Q: Which surface of the target does this minibinder cover?

A: The target comes from Lactococcus lactis acetylglutamate kinase. The binder pairs a strand with the target's N-terminal strand and lays a helix against a neighboring, largely hydrophobic helical patch. All structures and binding changes here are computed, not measured.

Q: The target sequence is: MSAEQFILLSDVRGLYGNFPDEESFIDEINLTNLEKLVKEKKITDGMIPKIEAIKYAMFEGLGQAVLLDGRVPHALLLELFTDKGQGTMINH

The 65-residue starting binder is: MRRRRRRLRLSREFVEAVLEFEDRLRRRGLKSESPVRLALSPDGISMYLLAEGDDYEISVSVRLQ

Predicted starting complex, target first:
């Protein structure tokens, strides 16, 4: 197995540029821009520990992480078998 | 939406493995706030899913052929 992904199931859809505006939902973001959102206080306090866990895992060698809404029935199945995905993908 | 996402080859075996994994998570009450590690072969014929904590481990693996 040559590719690894860290998927974090949560109780929200993912990340937003301007929550709760659904048009600001972020499908994909790199670590640099994620840090920018954190510094701009666009990330809720409850999400910060999740983001820190993702950053730590990616610093240790994982190439990609996904924030995925665990409230969605079969969220993991949908993420794996659709091109669009259901949450926010975080890349280097 | 134009970003690329990884996907598995469509097969009954992969779908059933993911469903079993999700069911095991649900039975342990881990449906939200659960970290999952996913490893896929580059050709999409092998999959490994793992969720683990201090007192549990849930994993499934599938390889076609």
């Amino acid at each position: 197995m040559s590719a690894e992904q860290f998927i974090l199931l949560s109780d929200v859809r993912g990340l937003y540029g301007n929550f709760p505006d659904e048009e600001s939902f972020i499908d994909e973001i790199n670590l640099t821009n994620l840090e920018k959102l954190v510094k701009e206080k666009k990330i809720t306090d409850g999400m910060i520990p999740k983001i820190e866990a993702i950053k730590y895992a990616m610093f240790e060698g994982l190439g990609q992480a996904v924030l995925l809404d665990g409230r969605v029935p079969h969220a993991l199945l949908l993420e794996l078998f659709t091109d669009k995905g259901q949450g926010t993908m975080i890349n280097h | 939406m134009r970003r690329r996402r990884r996907r598995l080859r469509l097969s009954r075996e992969f779908v059933e493995a993911v469903l079993e994994f999700e069911d095991r998570l649900r039975r342990r009450g881990l449906k939200s706030e659960s970290p999952v590690r996913l490893a896929l072969s580059p050709d999409g014929i092998s999959m490994y899913l793992l969720a683990e904590g201090d007192d549990y481990e849930i994993s499934v693996s599938v390889r076609l052929q």

Each variant is compared with the baseline, the best design so far. What does the binder substitution R3P do?

A: It is predicted to be helpful. R3, in the binder's opening loop, hydrogen-bonds to the backbone of target D27, K84 and G87, whereas proline only grazes target M89. Binder E33 also stops sitting near the like-charged target D11. Less repulsion or a stiffer loop may outweigh the lost bonds. R3P is carried forward.

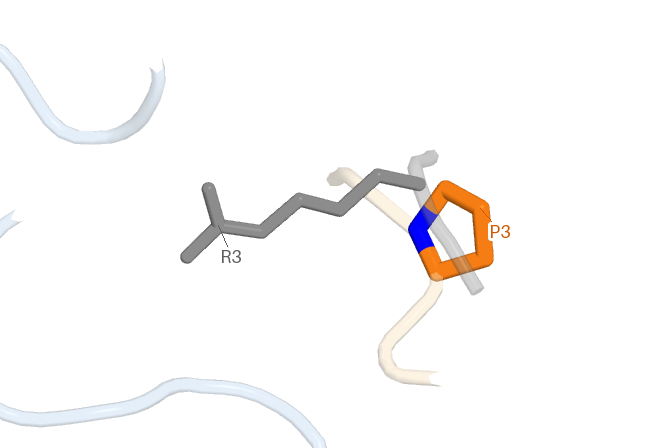
R3P, with the old binder laid onto the new pose, the old side chain gray and the new orange; target residues, blue in close-ups, are too distant to appear here. Each close-up shows one of several predicted models, with close polar atoms joined by dashes; the description keeps to bonds found in a majority of the models.

Q: What about E33R with L38F?

A: The pair is expected to enhance affinity. In the baseline, loop residue E33 only brushes target L9, while arginine makes a backbone hydrogen bond with it. On the first strand, F38 keeps leucine's backbone bond and packing with target Q5 and also reaches target L80, a suitable partner for an aromatic ring. Either substitution could be responsible, and both join the baseline.

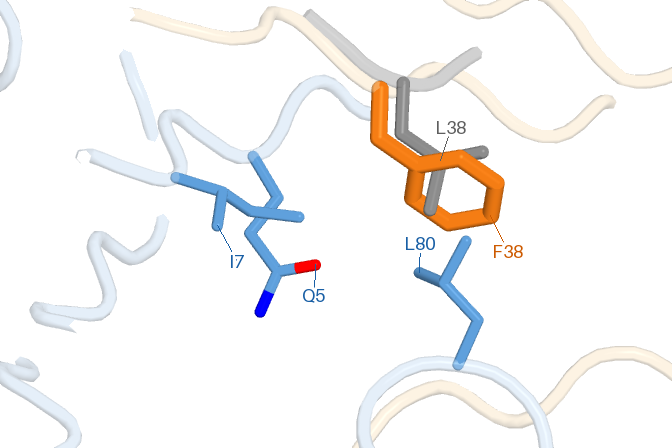
L38F beside target Q5, I7 and L80.

Q: How does E22T fare in the binder's helix?

A: It is predicted to weaken binding greatly. E22 hydrogen-bonds to target H74 and to the backbone of target L76 and L77, apparently capping the start of a helix, where a negative charge is favorable. Threonine is shorter and neutral, and the variant has no reliable predicted placement.

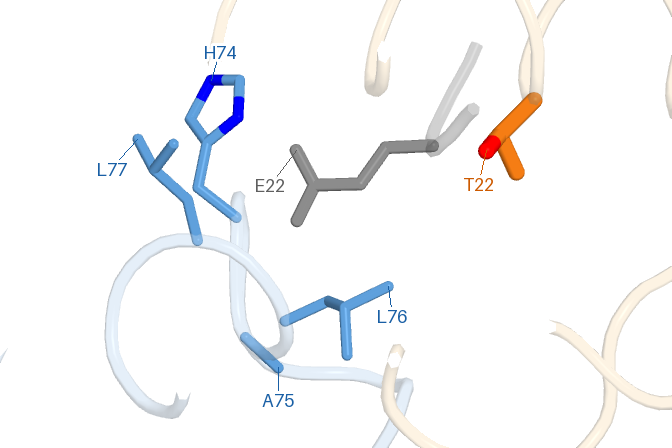
E22T laid onto the earlier design's pose, with target H74, A75, L76 and L77.

Q: And E22Q together with S41T?

A: This is expected to hurt badly, and the binder's position becomes uncertain. Glutamine has glutamate's reach without its charge, so the result fits a need for a carboxylate at the target helix. However, loop residue S41, which skims target M1, changes too and may contribute.

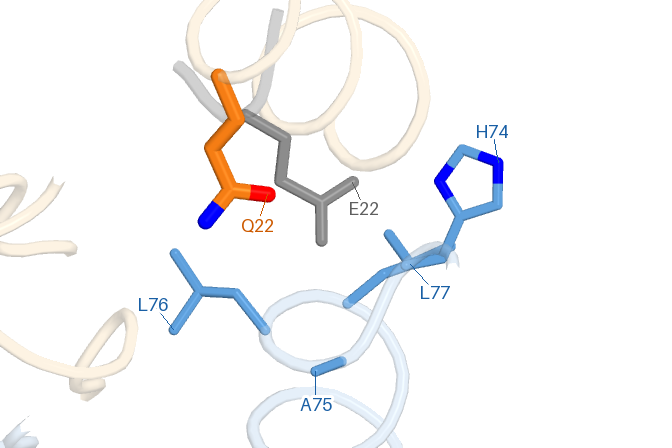
E22Q laid onto the earlier design's pose, near target H74, A75, L76 and L77.

Q: What happens with R37Q?

A: It is expected to reduce affinity sharply. R37, on the first strand, forms a salt bridge with target E4, which neutral glutamine cannot reproduce. No dependable complex emerges, so it is an inference that this charge pair helps align the strands.

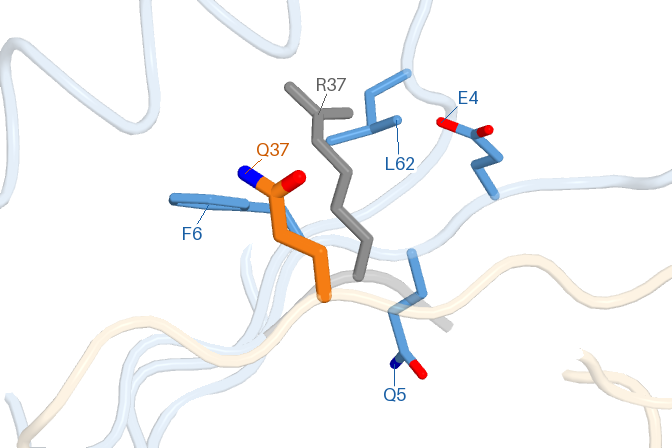
R37Q laid onto the earlier design's pose, with target E4, Q5, F6 and L62.

Q: What do L19V and L25R do in the helix?

A: Together they are predicted to be very harmful. L19 lightly touches target H74 and L77, and L25 grazes target L9. Such slight contacts explain little, and the variant cannot be placed with confidence. Valine's poor fit to helices or a new charge among hydrophobic residues might be the cause.

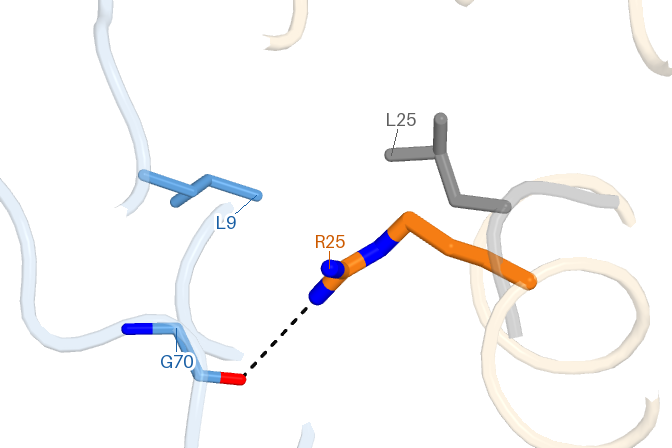
L25R near target L9 and G70.

Q: How about R6K with L19M?

A: That is predicted to be harmless, with no real gain, so the baseline stands. Loop residue 6 stays positive and meets the target only loosely. M19 rests against target L77, which leucine merely brushed, and plausibly serves as a similar helix-friendly hydrophobic residue.

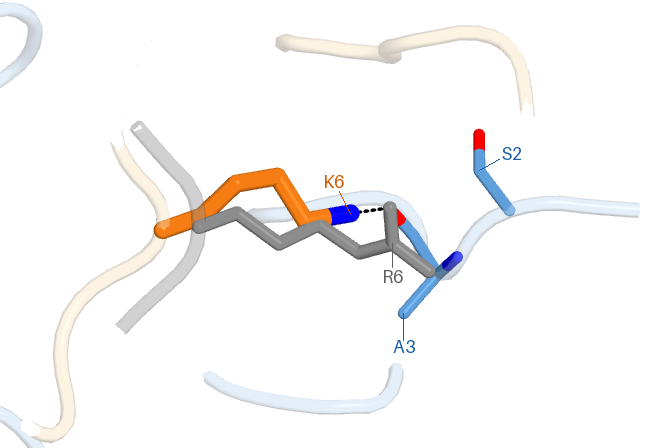
R6K near target S2 and A3.

Q: And L49M, on the second strand?

A: Predicted binding is about unchanged. Leucine lies against target L80, and flexible methionine reaches both target L76 and L80. Elsewhere, R7 loses its packing with target F81 and R33 its backbone bond to target L9, perhaps offsetting the addition. Leucine stays.

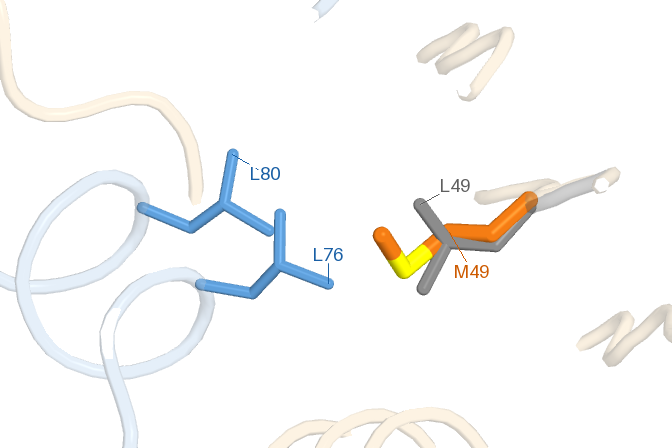
L49M beside target L76 and L80.

Q: What does L40Y do?

A: It is predicted to weaken binding severely. L40 ends the first strand and, in this baseline, only skims target M1, S2 and A3. Those contacts do not explain the loss, and the variant has no trustworthy pose. A bulky, polar-tipped ring may fit poorly where the strands meet.

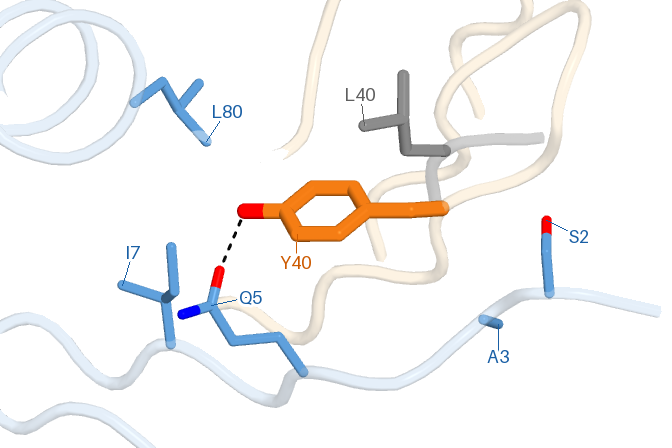
L40Y with target S2, A3, Q5, I7 and L80.

Q: What about the loop substitutions R6I and S34A?

A: They are predicted to strengthen binding. R6 grazes target A3, while isoleucine lightly touches a wider area, including target Q5, E79 and L80. A34 keeps serine's backbone bond to target L9, which needs no hydroxyl. Elsewhere, P42 gains packing with target S2 and F38 loses it with target Q5. These shifts single out neither substitution, and both enter the baseline.

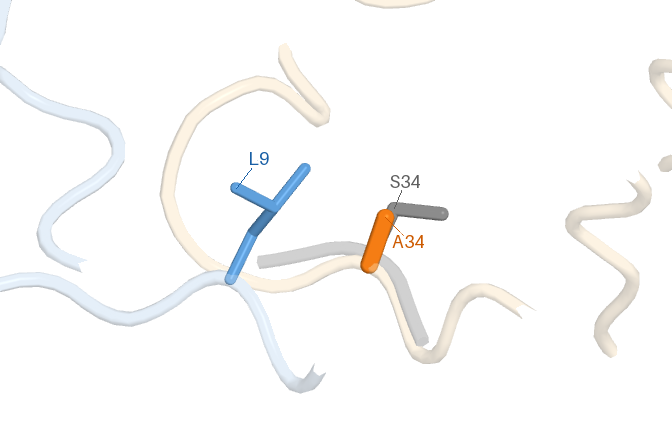
S34A beside target L9.

Q: How does S46A compare with that baseline?

A: It is expected to hurt considerably. S46, on the second strand, sits against target M1, whereas alanine keeps no consistent target contact. Backbone bonds from L8 to target L80 and from L40 to target A3 also disappear, although L19 and F38 gain some packing. The hydroxyl may help hold the local shape that supports strand pairing.

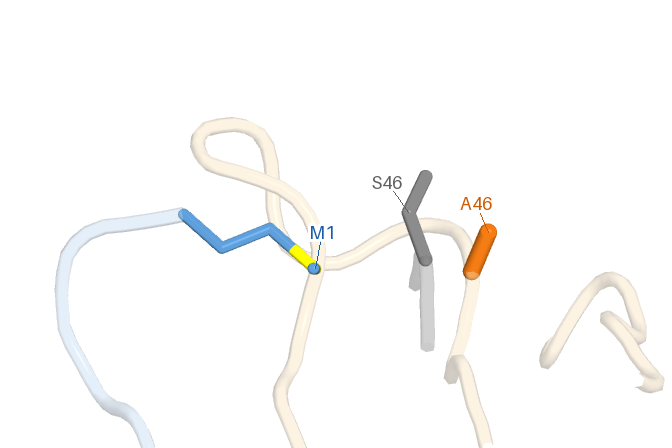
S46A near target M1.

Q: And R9P with P42A?

A: This variant is expected to reduce affinity greatly. Loop position 9 just brushes target F81 either way, but alanine loses the contact that P42, in the loop after the first strand, has with target S2. Despite some new packing along the target strand, E22 loses its bond to target A75 and R33 its bond to target L9. Adding one proline and removing another may reshape either loop.

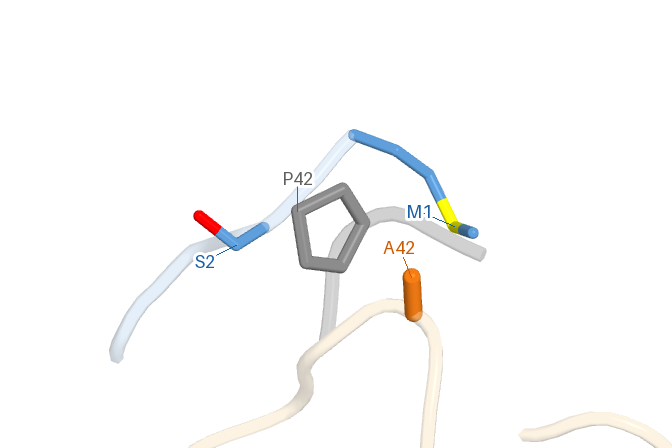
P42A near target M1 and S2.

Q: What follows from K31L and S32N?

A: They are predicted to be harmless, but bring no advantage and are not kept. Both lie in the loop before the first strand. Residue 31 stays at the fringe near target L9 and G70, and asparagine, small and polar like serine, preserves the contact with target D11.

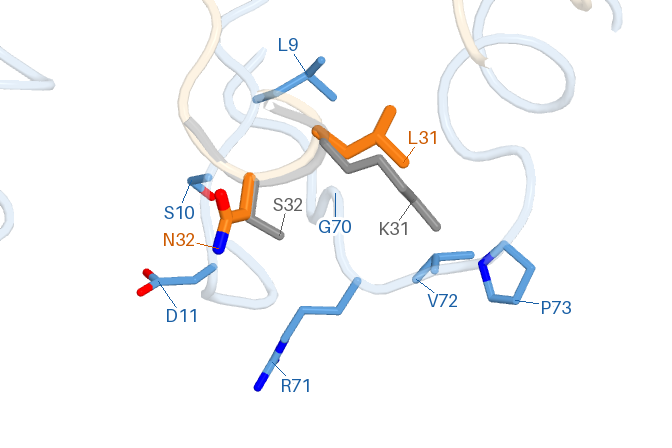
K31L and S32N with target L9, S10, D11 and G70 through P73.

Q: What about P3V with S41T?

A: The combination is predicted to be very harmful. In the baseline, P3 rests on target N91 and S41 skims target M1 and S2; the variant has no reliable placement. Valine may loosen the opening loop, or threonine's branch may strain the turn between strands. Both variants containing S41T fare badly, but neither isolates it.

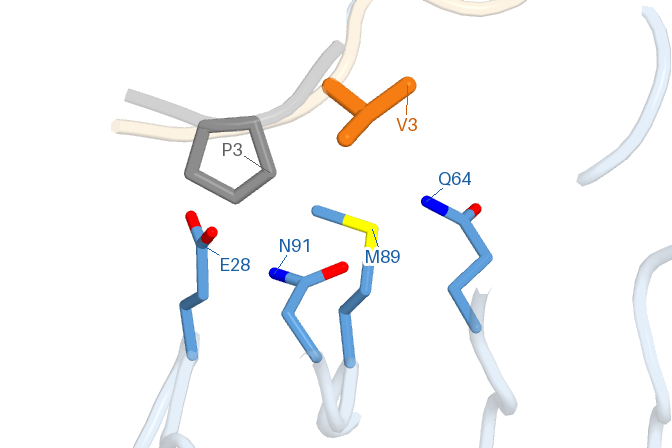
P3V with target E28, Q64, M89 and N91.

Q: How do L40A and P42R fare?

A: They are predicted to weaken binding greatly. L40 makes a backbone bond with target A3, and P42 lies against target S2. Alanine could in principle keep that bond, so lost hydrophobic bulk or a less rigid turn seems a likelier cause. The variant's pose is too uncertain to tell.

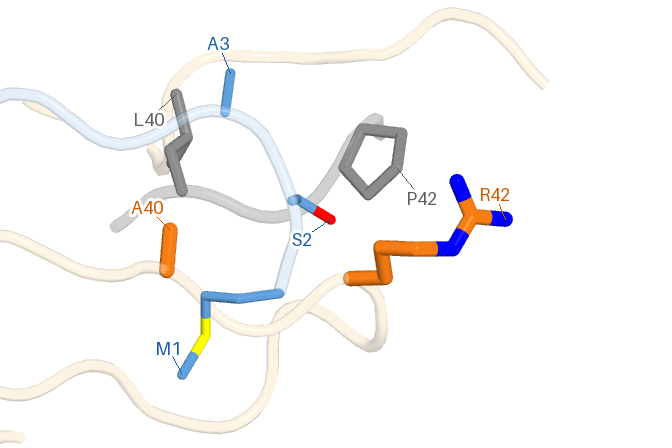
L40A and P42R near target M1, S2 and A3.

Q: And R5H with L25F?

A: A large loss of affinity is expected, with no dependable pose. Loop residue R5 forms a salt bridge with target E79 and leans on target M89, and shorter, mostly neutral histidine is unlikely to do both. L25 only grazes target L9 and L76, but phenylalanine might crowd that space. Either could be responsible.

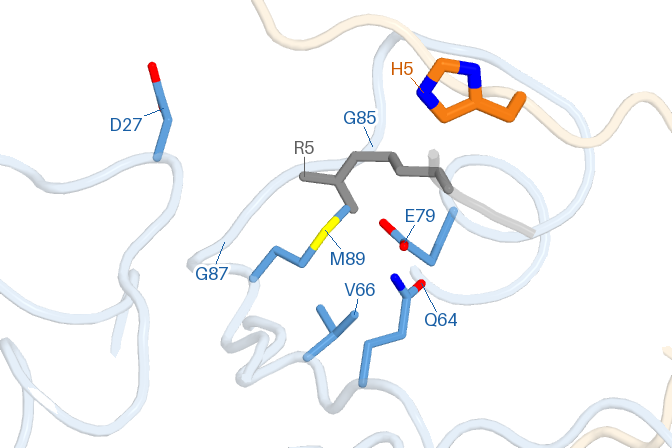
R5H laid onto the earlier design's pose, with target residues including Q64, V66, E79 and M89.

Q: What do P3Q and K31H do?

A: They are predicted to be harmless, leaving the baseline in place. Glutamine gives up proline's contact with target N91, and H31, like lysine, brushes target L9 and G70. Proline therefore seems dispensable at position 3, and its earlier benefit may have come from removing arginine.

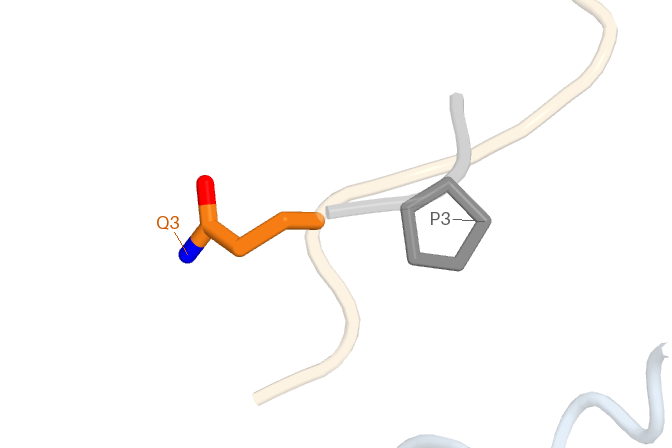
P3Q, with the old binder laid onto the new pose and no target residue near enough to draw.

Q: What about Y48R, on the second strand?

A: It is expected to hurt severely, and the binder cannot be placed reliably. Y48 has only a glancing contact with target M1, which does not explain the result. The ring may support the binder's own fold in a way arginine cannot.

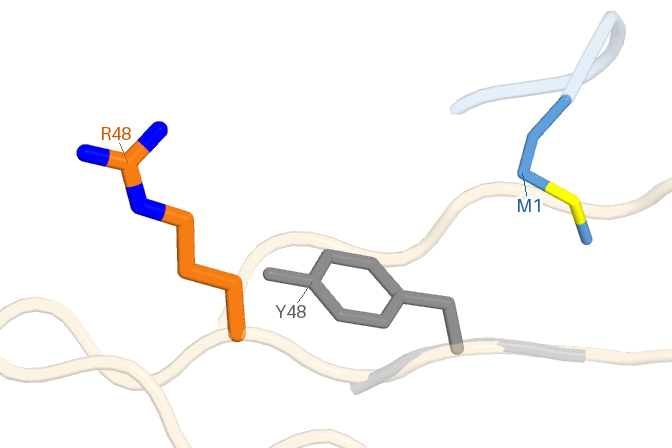
Y48R laid onto the earlier design's pose, near target M1.

Q: Which design is best overall?

A: The one carrying R3P, R6I, E33R, S34A and L38F, which is predicted to bind far better than the start, with a confidently modelled interface.

Its sequence is: MRPRRIRLRLSREFVEAVLEFEDRLRRRGLKSRAPVRFALSPDGISMYLLAEGDDYEISVSVRLQ

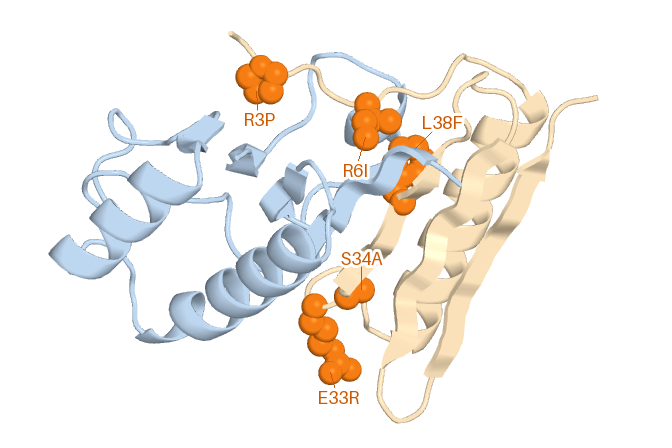
The whole final complex, with the target pale blue, the binder pale orange and side chains that differ from the start as orange spheres.

Q: So what does this target want from a binder?

A: The predictions favor backbone pairing from binder residues 33, 34, 36, 38 and 40 to target L9, I7, Q5 and A3, with a positive side chain at 37 facing target E4. They also favor glutamate at 22, bonding to target H74 and the start of the adjoining helix. Hydrophobic L8, L10, F14, V15, V18, F21, F38 and L49 cover target L76, L77, L80 and F81, while R5 and R7 pair with target E79 and D83.

Near the target's N-terminus, the predictions favor keeping L40, S46 and Y48 despite their modest contacts, and probably P42. Positions 3, 6, 31, 32 and 49 accept some variety. The clearest things to avoid are threonine at 22, glutamine at 37, tyrosine at 40, alanine at 46 and arginine at 48. Changes at R5, R9, L25, S41 and P42 also call for caution, though that evidence comes only from paired substitutions.